# Minibinder substitutions against a Pseudonocardia STAS domain-containing protein

Target sequence: MEEARPVHPPEPVTSSAREYSRDGLAEMLAVRPAPGLALLMLFGEIDLTGSADVGAWVEGQEADRVVLDLSDVGFVAARAARRLAEAQQTLRRRGSVVRVVVSGNPVLSRVLRLVGSFDLYDSVAAACR

Starting binder: MSKKEIKSMIIALKNIIEILEKIIKKYEKSGGPPPKKVRRLIRILKKLKKYLAAFEEEAKKEK

Predicted structure:
């Protein structure tokens, strides 16, 4: 899903709608609803095969605030979580604020806390504040 | 988030949702089971509607 040029002040719809998917792999979508904010949505599972692609996608975002929503991700392999931590470090070194949403998934929350210094939130609204 | 940012978010989400609904309705009229890409759009639409509801609620709190 992709839009070319914005009619609105920020580029909310034209900035990106990107599908990265195989059966059983993560689907990735980014929207930029406000200046300097990127909201990244992931669906499905992030296994060993997809970890590099997800990490590269995340660390390539150019925004002052990056909110990564993992609420619809059922499983994240440890290698994928480590790759996300690396992506977070890269973004932070560029000056971005990185926040991660893990609503209602205590197993994923535990994995993320063991792997890195993620700033975890229960909701997208809270993470966007 | 400022009131302006919340309102911009709501507008952006409504625009994306409207586009996706038109695309999905086009396939519903064609009949048959929706293609894999359309099923993905339906998942995205449900998620965006959840975001919209959350930001609309946030806008109420800021007033």

All structures and binding changes here come from a model's assessment of each variant, not from measurement.

## Design 1: E5->A, I19->L, F55->Y

Q: How does this design stack up against the starting binder on predicted binding?

A: Behind it, with no reliable placement on the target. In the starting binder, E5 on helix 1 forms a salt bridge with target R65, I19 grazes target V13, and F55 on helix 2 packs against target V124, A125 and C128. Losing the charge or adding a hydroxyl could each be responsible.

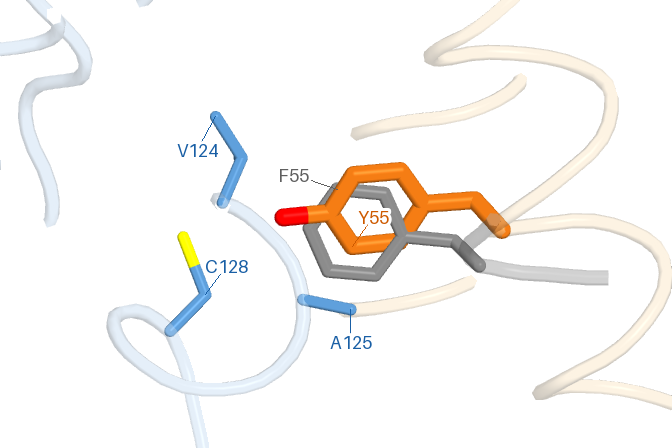
F55->Y near target V124, A125 and C128, with the old side chain gray, the new one orange and target residues blue. Each close-up shows one of several predicted models, with close polar atoms joined by dashes; the text counts only contacts that most of the models share.

## Design 2: M9->I, I11->N, A12->S

Q: If built, would this design be expected to outbind the starting binder?

A: Most likely, by a wide margin, and it becomes the current lead. On binder helix 1, M9 reaches only target P33, while I9 also covers target A34 and L37. The branched side chain probably fits this nonpolar patch better, though three substitutions share the result. Binder S12 keeps alanine's contact with target P33, and position 11 stays off the interface.

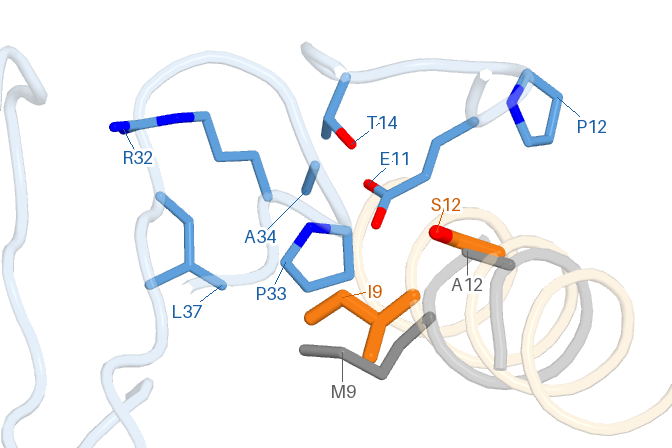
M9->I and A12->S near target P33, A34 and L37.

## Design 3: I44->T, K47->H

Q: Do these substitutions make the binder less sticky in the prediction?

A: Yes, much less. On binder helix 2, I44 packs against target L29 and F43, whereas the smaller T44 only brushes L29. Binder K47 forms salt bridges with target D69 and D72; histidine, shorter and mostly neutral, replaces them with a hydrogen bond to D72. Both losses plausibly matter.

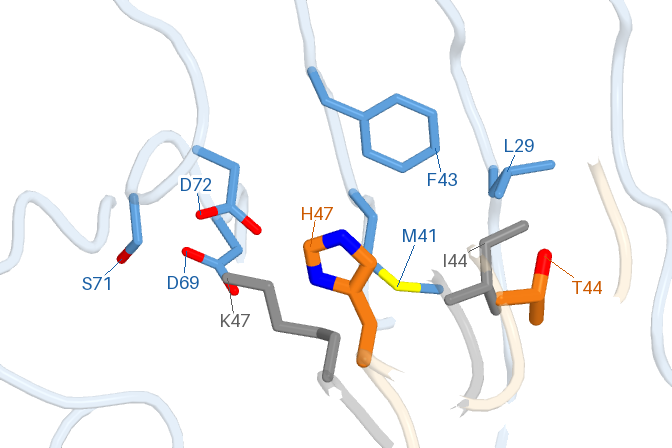
I44->T and K47->H near target L29, F43, D69 and D72.

## Design 4: L48->I, Y51->L, F55->K

Q: How does this design compare with the current lead on predicted binding?

A: Far behind it. Binder Y51 packs against target L39, M41, D69 and V124 and hydrogen-bonds to D69. Leucine lacks that hydroxyl and, as the binder shifts, occupies F55's former patch, which K55 scarcely reaches. Binder I48 also loses leucine's contact with target M41. Helix 2 seems to need its aromatic bulk.

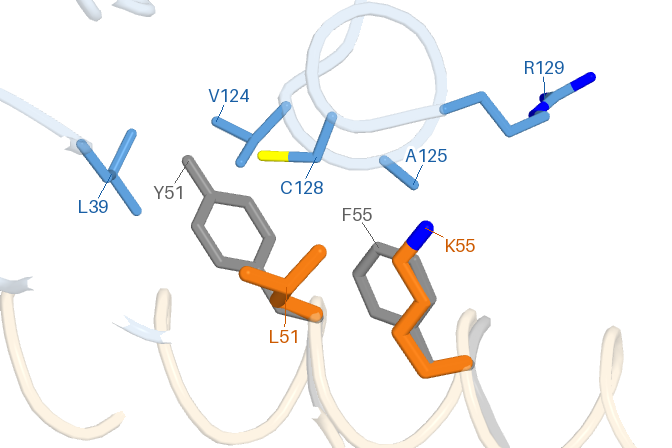
Y51->L and F55->K near target L39, V124 and C128, with the old binder overlaid on the new pose.

## Design 5: M1->V, E5->D, N15->H

Q: Would this design be expected to bind better than the current lead?

A: Probably not; it falls far short. At the binder's N-terminus, M1 rests on target C128 and R129, but valine reaches only R129. Binder D5 keeps its charge yet loses the salt bridge to target R65, suggesting that length matters. Binder position 15 makes no lasting contact either way.

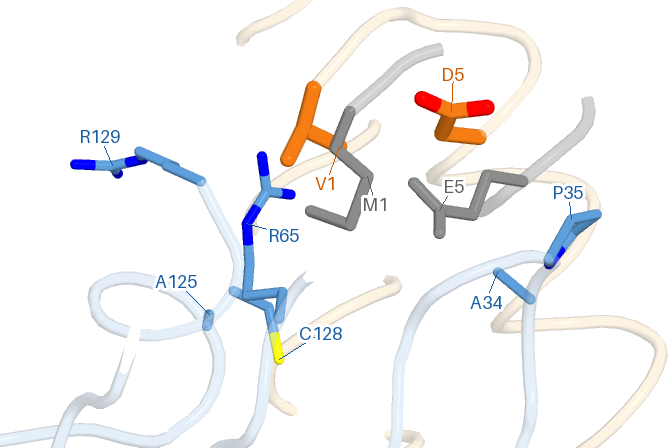
M1->V and E5->D near target R65, C128 and R129.

## Design 6: L20->T, P35->K, E62->M

Q: Is the binder predicted to lose stickiness with these substitutions?

A: No, it is about equally sticky, and the current lead stays. None of these binder positions, in helix 1 and two loops, steadily touches the target before or after, which probably explains the tolerance.

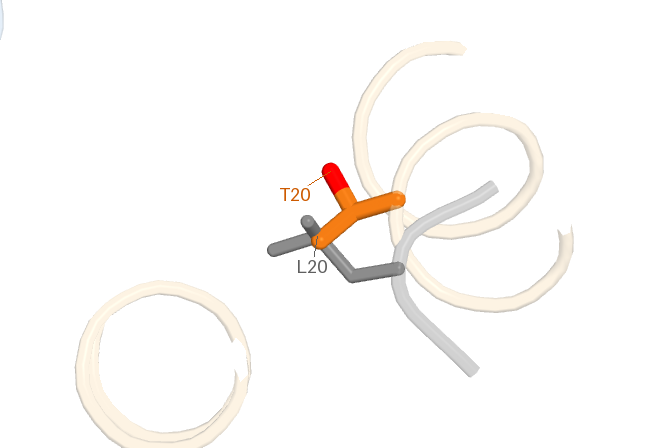
L20->T, with no target residue close enough to draw.

## Design 7: I9->E, I19->A, R40->K

Q: Where does predicted binding stand relative to the current lead?

A: Far behind, with no dependable pose. Binder I19 has no steady contact to lose, and R40 only skims target E27. The likeliest culprit is I9->E, which puts a charge where isoleucine covers the nonpolar target residues P33, A34 and L37.

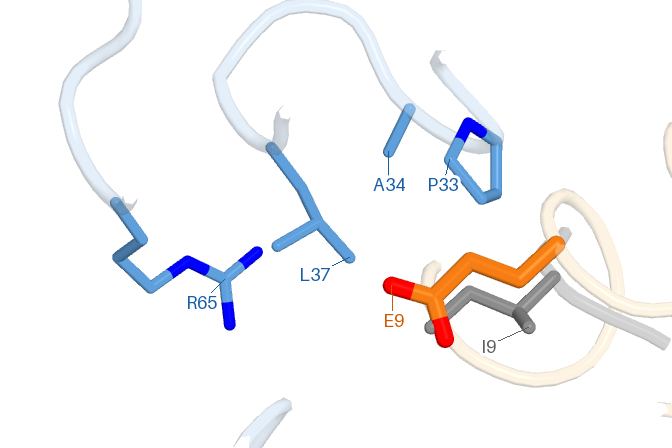
I9->E near target P33, A34 and L37.

## Design 8: I19->A, A54->E

Q: Once made, would this design be expected to beat the current lead at binding?

A: Most likely, yes, and both substitutions carry forward. On binder helix 2, A54 hardly reaches target A125, while E54 hydrogen-bonds to the backbone of target V124 and A125. A carboxylate suits exposed amides near the start of a helix. Binder position 19 remains out of contact, so E54 is the probable source of the gain.

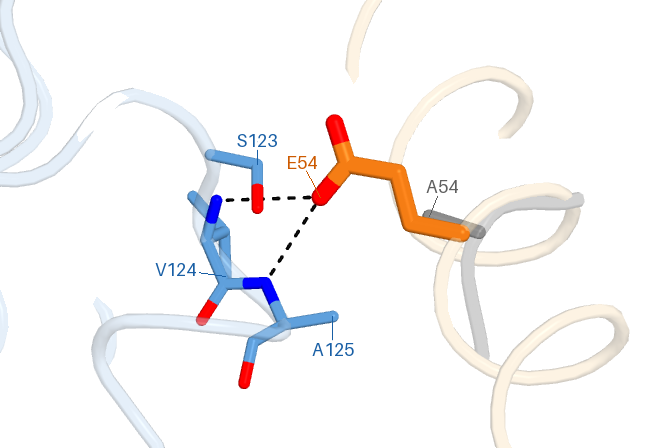
A54->E near target S123, V124 and A125.

## Design 9: R43->K, E54->W, E58->Y

Q: Does the modelled binder become less sticky with these substitutions?

A: Yes, markedly. Binder W54 leans on target A125 but loses the backbone hydrogen bonds. Binder K43 and Y58 give up salt bridges to target E27 and R129, respectively. Added bulk apparently cannot replace these polar links.

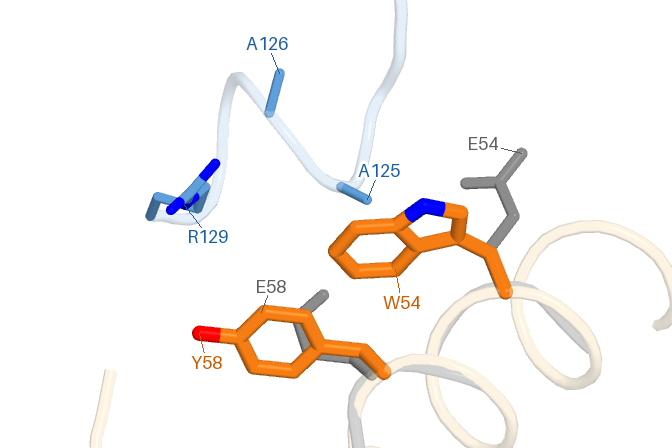
E54->W and E58->Y near target A125 and R129, with the old binder overlaid on the new pose.

## Design 10: M1->E, R40->N, R43->Y

Q: How does this design fare against the current lead on predicted binding?

A: Far behind it. Binder E1 loses methionine's packing, and N40 loses arginine's faint contacts. Binder Y43 trades the salt bridge to target E27 for packing and a hydrogen bond with target D72. Binder K47 meanwhile stops packing against target F43 and D72, so the tyrosine may be crowding it out.

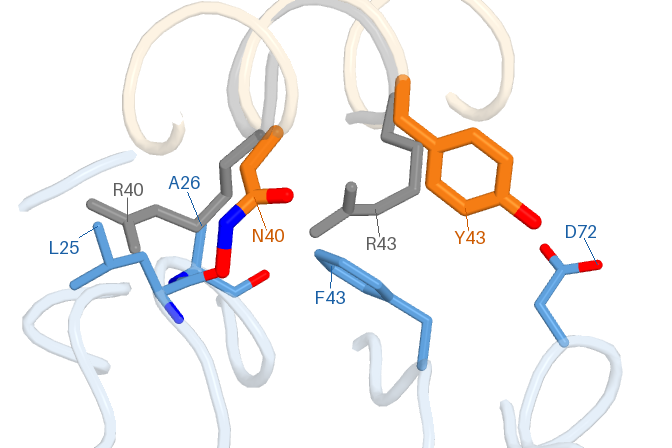
R40->N and R43->Y near target A26, F43 and D72, with the old binder overlaid on the new pose.

## Design 11: M1->Y, E5->Y, I44->M

Q: If built, would this design be expected to outbind the current lead?

A: Probably not; it falls short. Binder Y1 moves to target P35, L37 and R65, leaving binder S2 to engage target C128. Binder Y5 exchanges the salt bridge for packing on target A34 and P35, and M44 swaps target F43 for M41. With so many new contacts, the decline has no clear explanation.

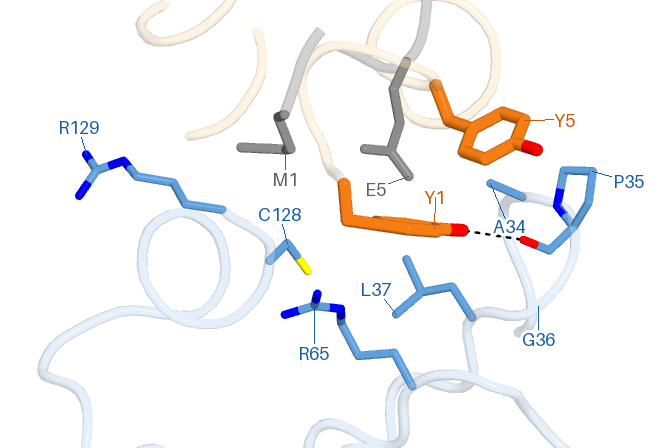
M1->Y and E5->Y near target P35, L37, R65 and C128.

## Design 12: Y51->P, E54->D

Q: Is the binder predicted to be less sticky with this pair?

A: Yes, less sticky. Binder P51 retains only target V124 among tyrosine's partners, and proline can distort a helix. Binder D54 loses the hydrogen bonds to the target backbone, probably because it is shorter than glutamate.

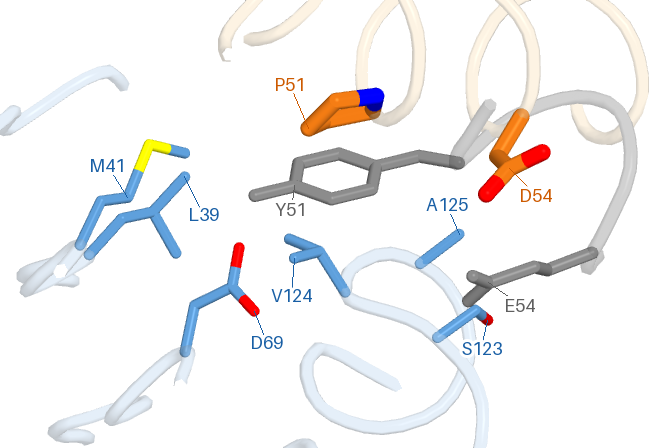
Y51->P and E54->D near target M41, D69, V124 and A125.

## Design 13: I9->L, R43->L, K47->R

Q: How does this design stack up against the current lead on predicted binding?

A: Far behind it. Binder L9 touches only target P33, as methionine does in the starting binder. Binder L43 cannot pair with target E27, and R47 bridges to target D72 but not D69. The salt bridge from binder E5 also disappears, so no single substitution can take the blame.

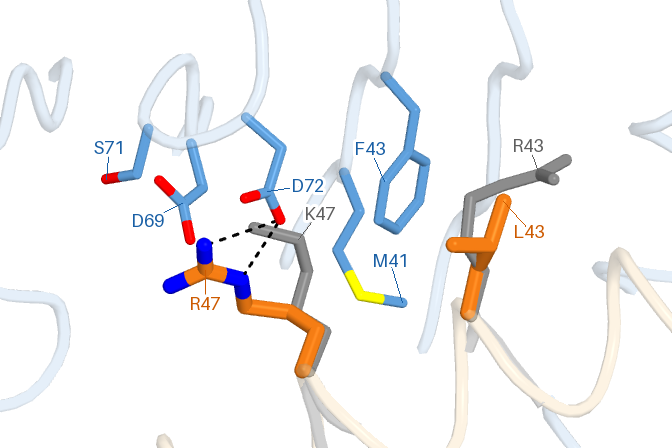
R43->L and K47->R near target F43, D69 and D72, with the old binder overlaid on the new pose.

## Design 14: I16->M, Y51->K

Q: Would this design be expected to bind better than the current lead?

A: Probably not; it falls far short, in a different pose. Binder M16 adds target L29 to its contact with V31. Binder K51 leaves target L39 and V124 and pairs with target D69 and D72, the usual partners of binder K47. This suggests that the tyrosine helps hold helix 2 in register.

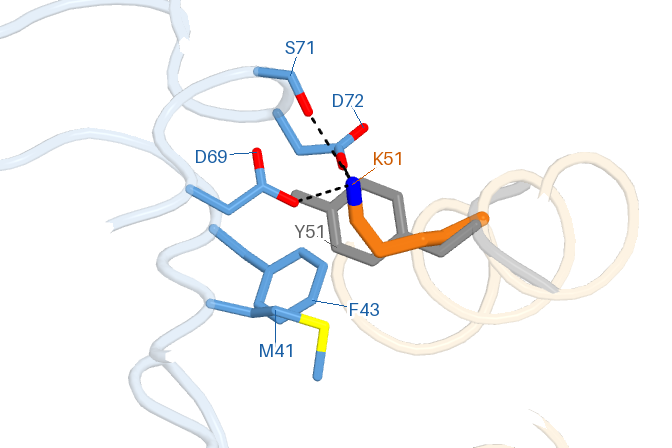
Y51->K near target F43, D69 and D72, with the old binder overlaid on the new pose.

## Design 15: M1->I, K47->E

Q: Does predicted stickiness drop with these substitutions?

A: Yes, sharply. Binder I1 keeps both of methionine's partners, and E47 still packs where lysine does. However, its negative charge now sits beside target D69 and D72, so repulsion in place of two salt bridges is the likely cause.

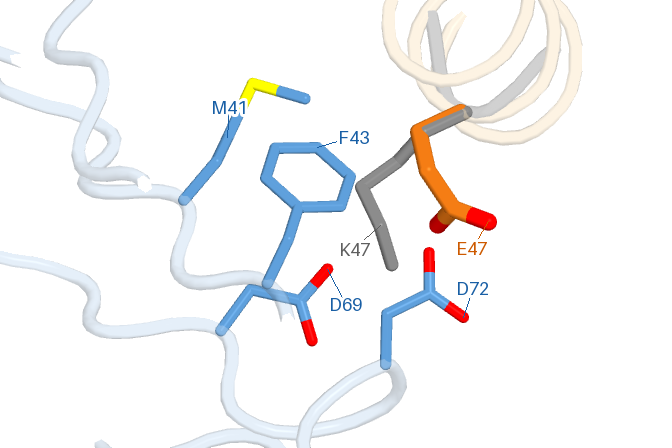
K47->E near target D69 and D72, with the old binder overlaid on the new pose.

## Design 16: E5->A, R43->K, K47->T

Q: Where does this design stand against the current lead on predicted binding?

A: Behind it. Binder A5 and K43 lose the salt bridges to target R65 and E27. Binder T47 still packs against target M41 and F43 but offers the acidic pair only a hydrogen bond to D72. The missing charge pairs probably account for the decline.

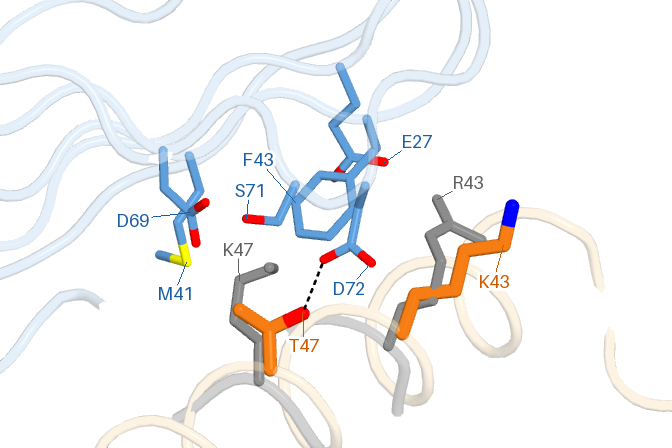
R43->K and K47->T near target E27, F43, D69 and D72.

## Design 17: M1->Q, I44->T, E54->D

Q: Once made, would this design be expected to beat the current lead at binding?

A: Probably not; it falls short. Binder Q1 leaves target C128 and R129, T44 only grazes target L29 and F43, and D54 again misses the backbone hydrogen bonds. Each seems too polar or too short for its site.

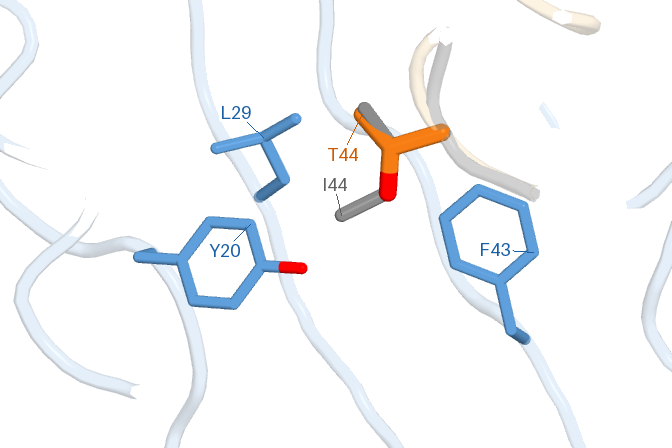
I44->T near target L29 and F43, with the old binder overlaid on the new pose.

## Design 18: S8->I, K47->R, L48->F

Q: Do these substitutions make the binder less sticky in the prediction?

A: No, it becomes stickier, and this design is now the current lead. Binder F48 spans target L29, V31 and M41, where leucine reaches only M41. Binder I8 packs against target A34, which serine merely brushes. Binder R47 keeps the salt bridge to target D72 but loses the one to D69, as in design 13, so the added nonpolar packing is the likelier benefit.

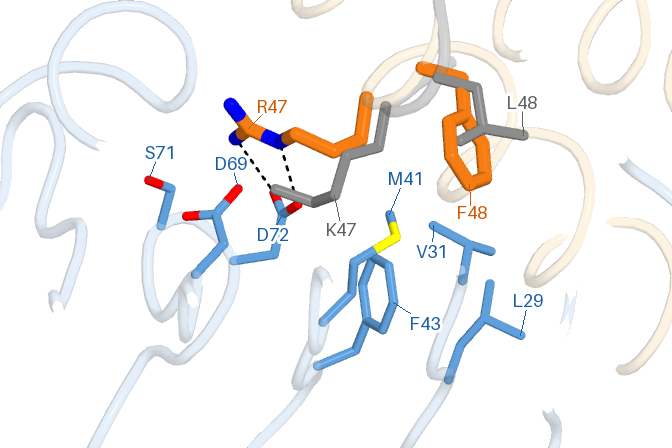
K47->R and L48->F near target L29, V31, M41 and D72.

## Design 19: N15->D, R40->Q, F55->G

Q: How does this design compare with the current lead on predicted binding?

A: Far behind it. Binder positions 15 and 40 contribute little contact before or after. Binder G55 abandons target V124, A125 and C128, and neighboring E54 loses its hydrogen bond to target V124. Replacing the ring with flexible glycine probably does most of the damage.

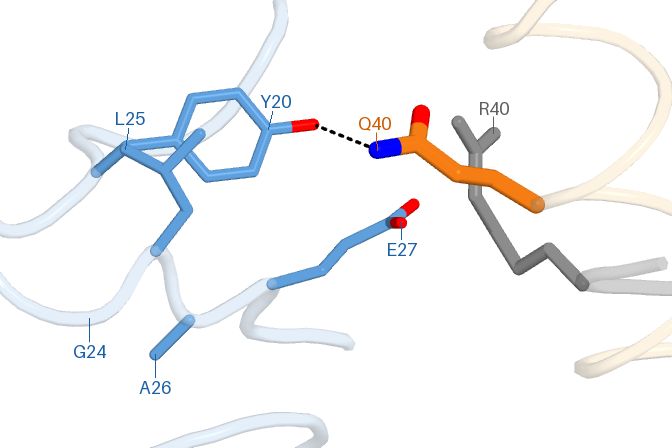
R40->Q near target A26 and E27.

## What the target wants from a binder

Design 18 is the best overall, combining its substitutions with those of designs 2 and 8. It is predicted to bind far better than the starting binder, with a confidently modelled interface.

Final binder: MSKKEIKIIINSLKNIIEALEKIIKKYEKSGGPPPKKVRRLIRILKRFKKYLAEFEEEAKKEK

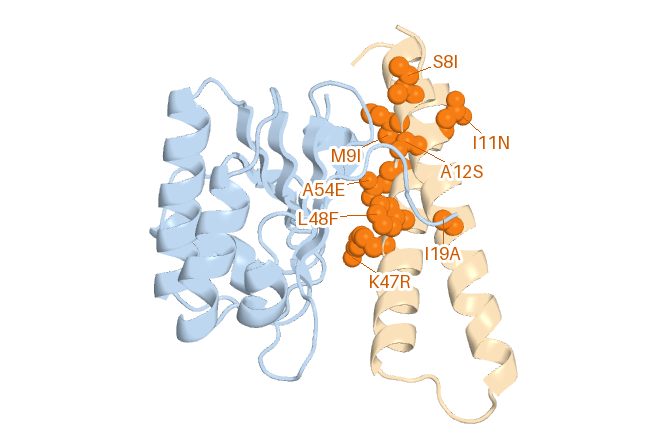
The final complex, with the target pale blue, the binder pale orange and side chains that differ from the start as orange spheres.

The predictions favor a nonpolar core on binder helix 2. I44 and F48 cover the target strands around L29, V31, M41 and F43. Binder Y51 adds a ring and a hydrogen bond to target D69, while F55 covers target V124, A125 and C128. On binder helix 1, branched I8 and I9 suit the target patch at P33, A34 and L37, and M1 rests on target C128 and R129.

Around this core, the predictions favor long, charged side chains on the binder: lysine or arginine at 47 for target D72, glutamate at 54 for the target backbone at V124 and A125, and glutamates at 5 and 58 for target R65 and R129.

They disfavor designs with an acid at binder position 9 or 47, aspartate at 5 or 54, threonine at 44, or no aromatic ring at 51 or 55. Because substitutions always arrive in groups, each of these preferences is an inference.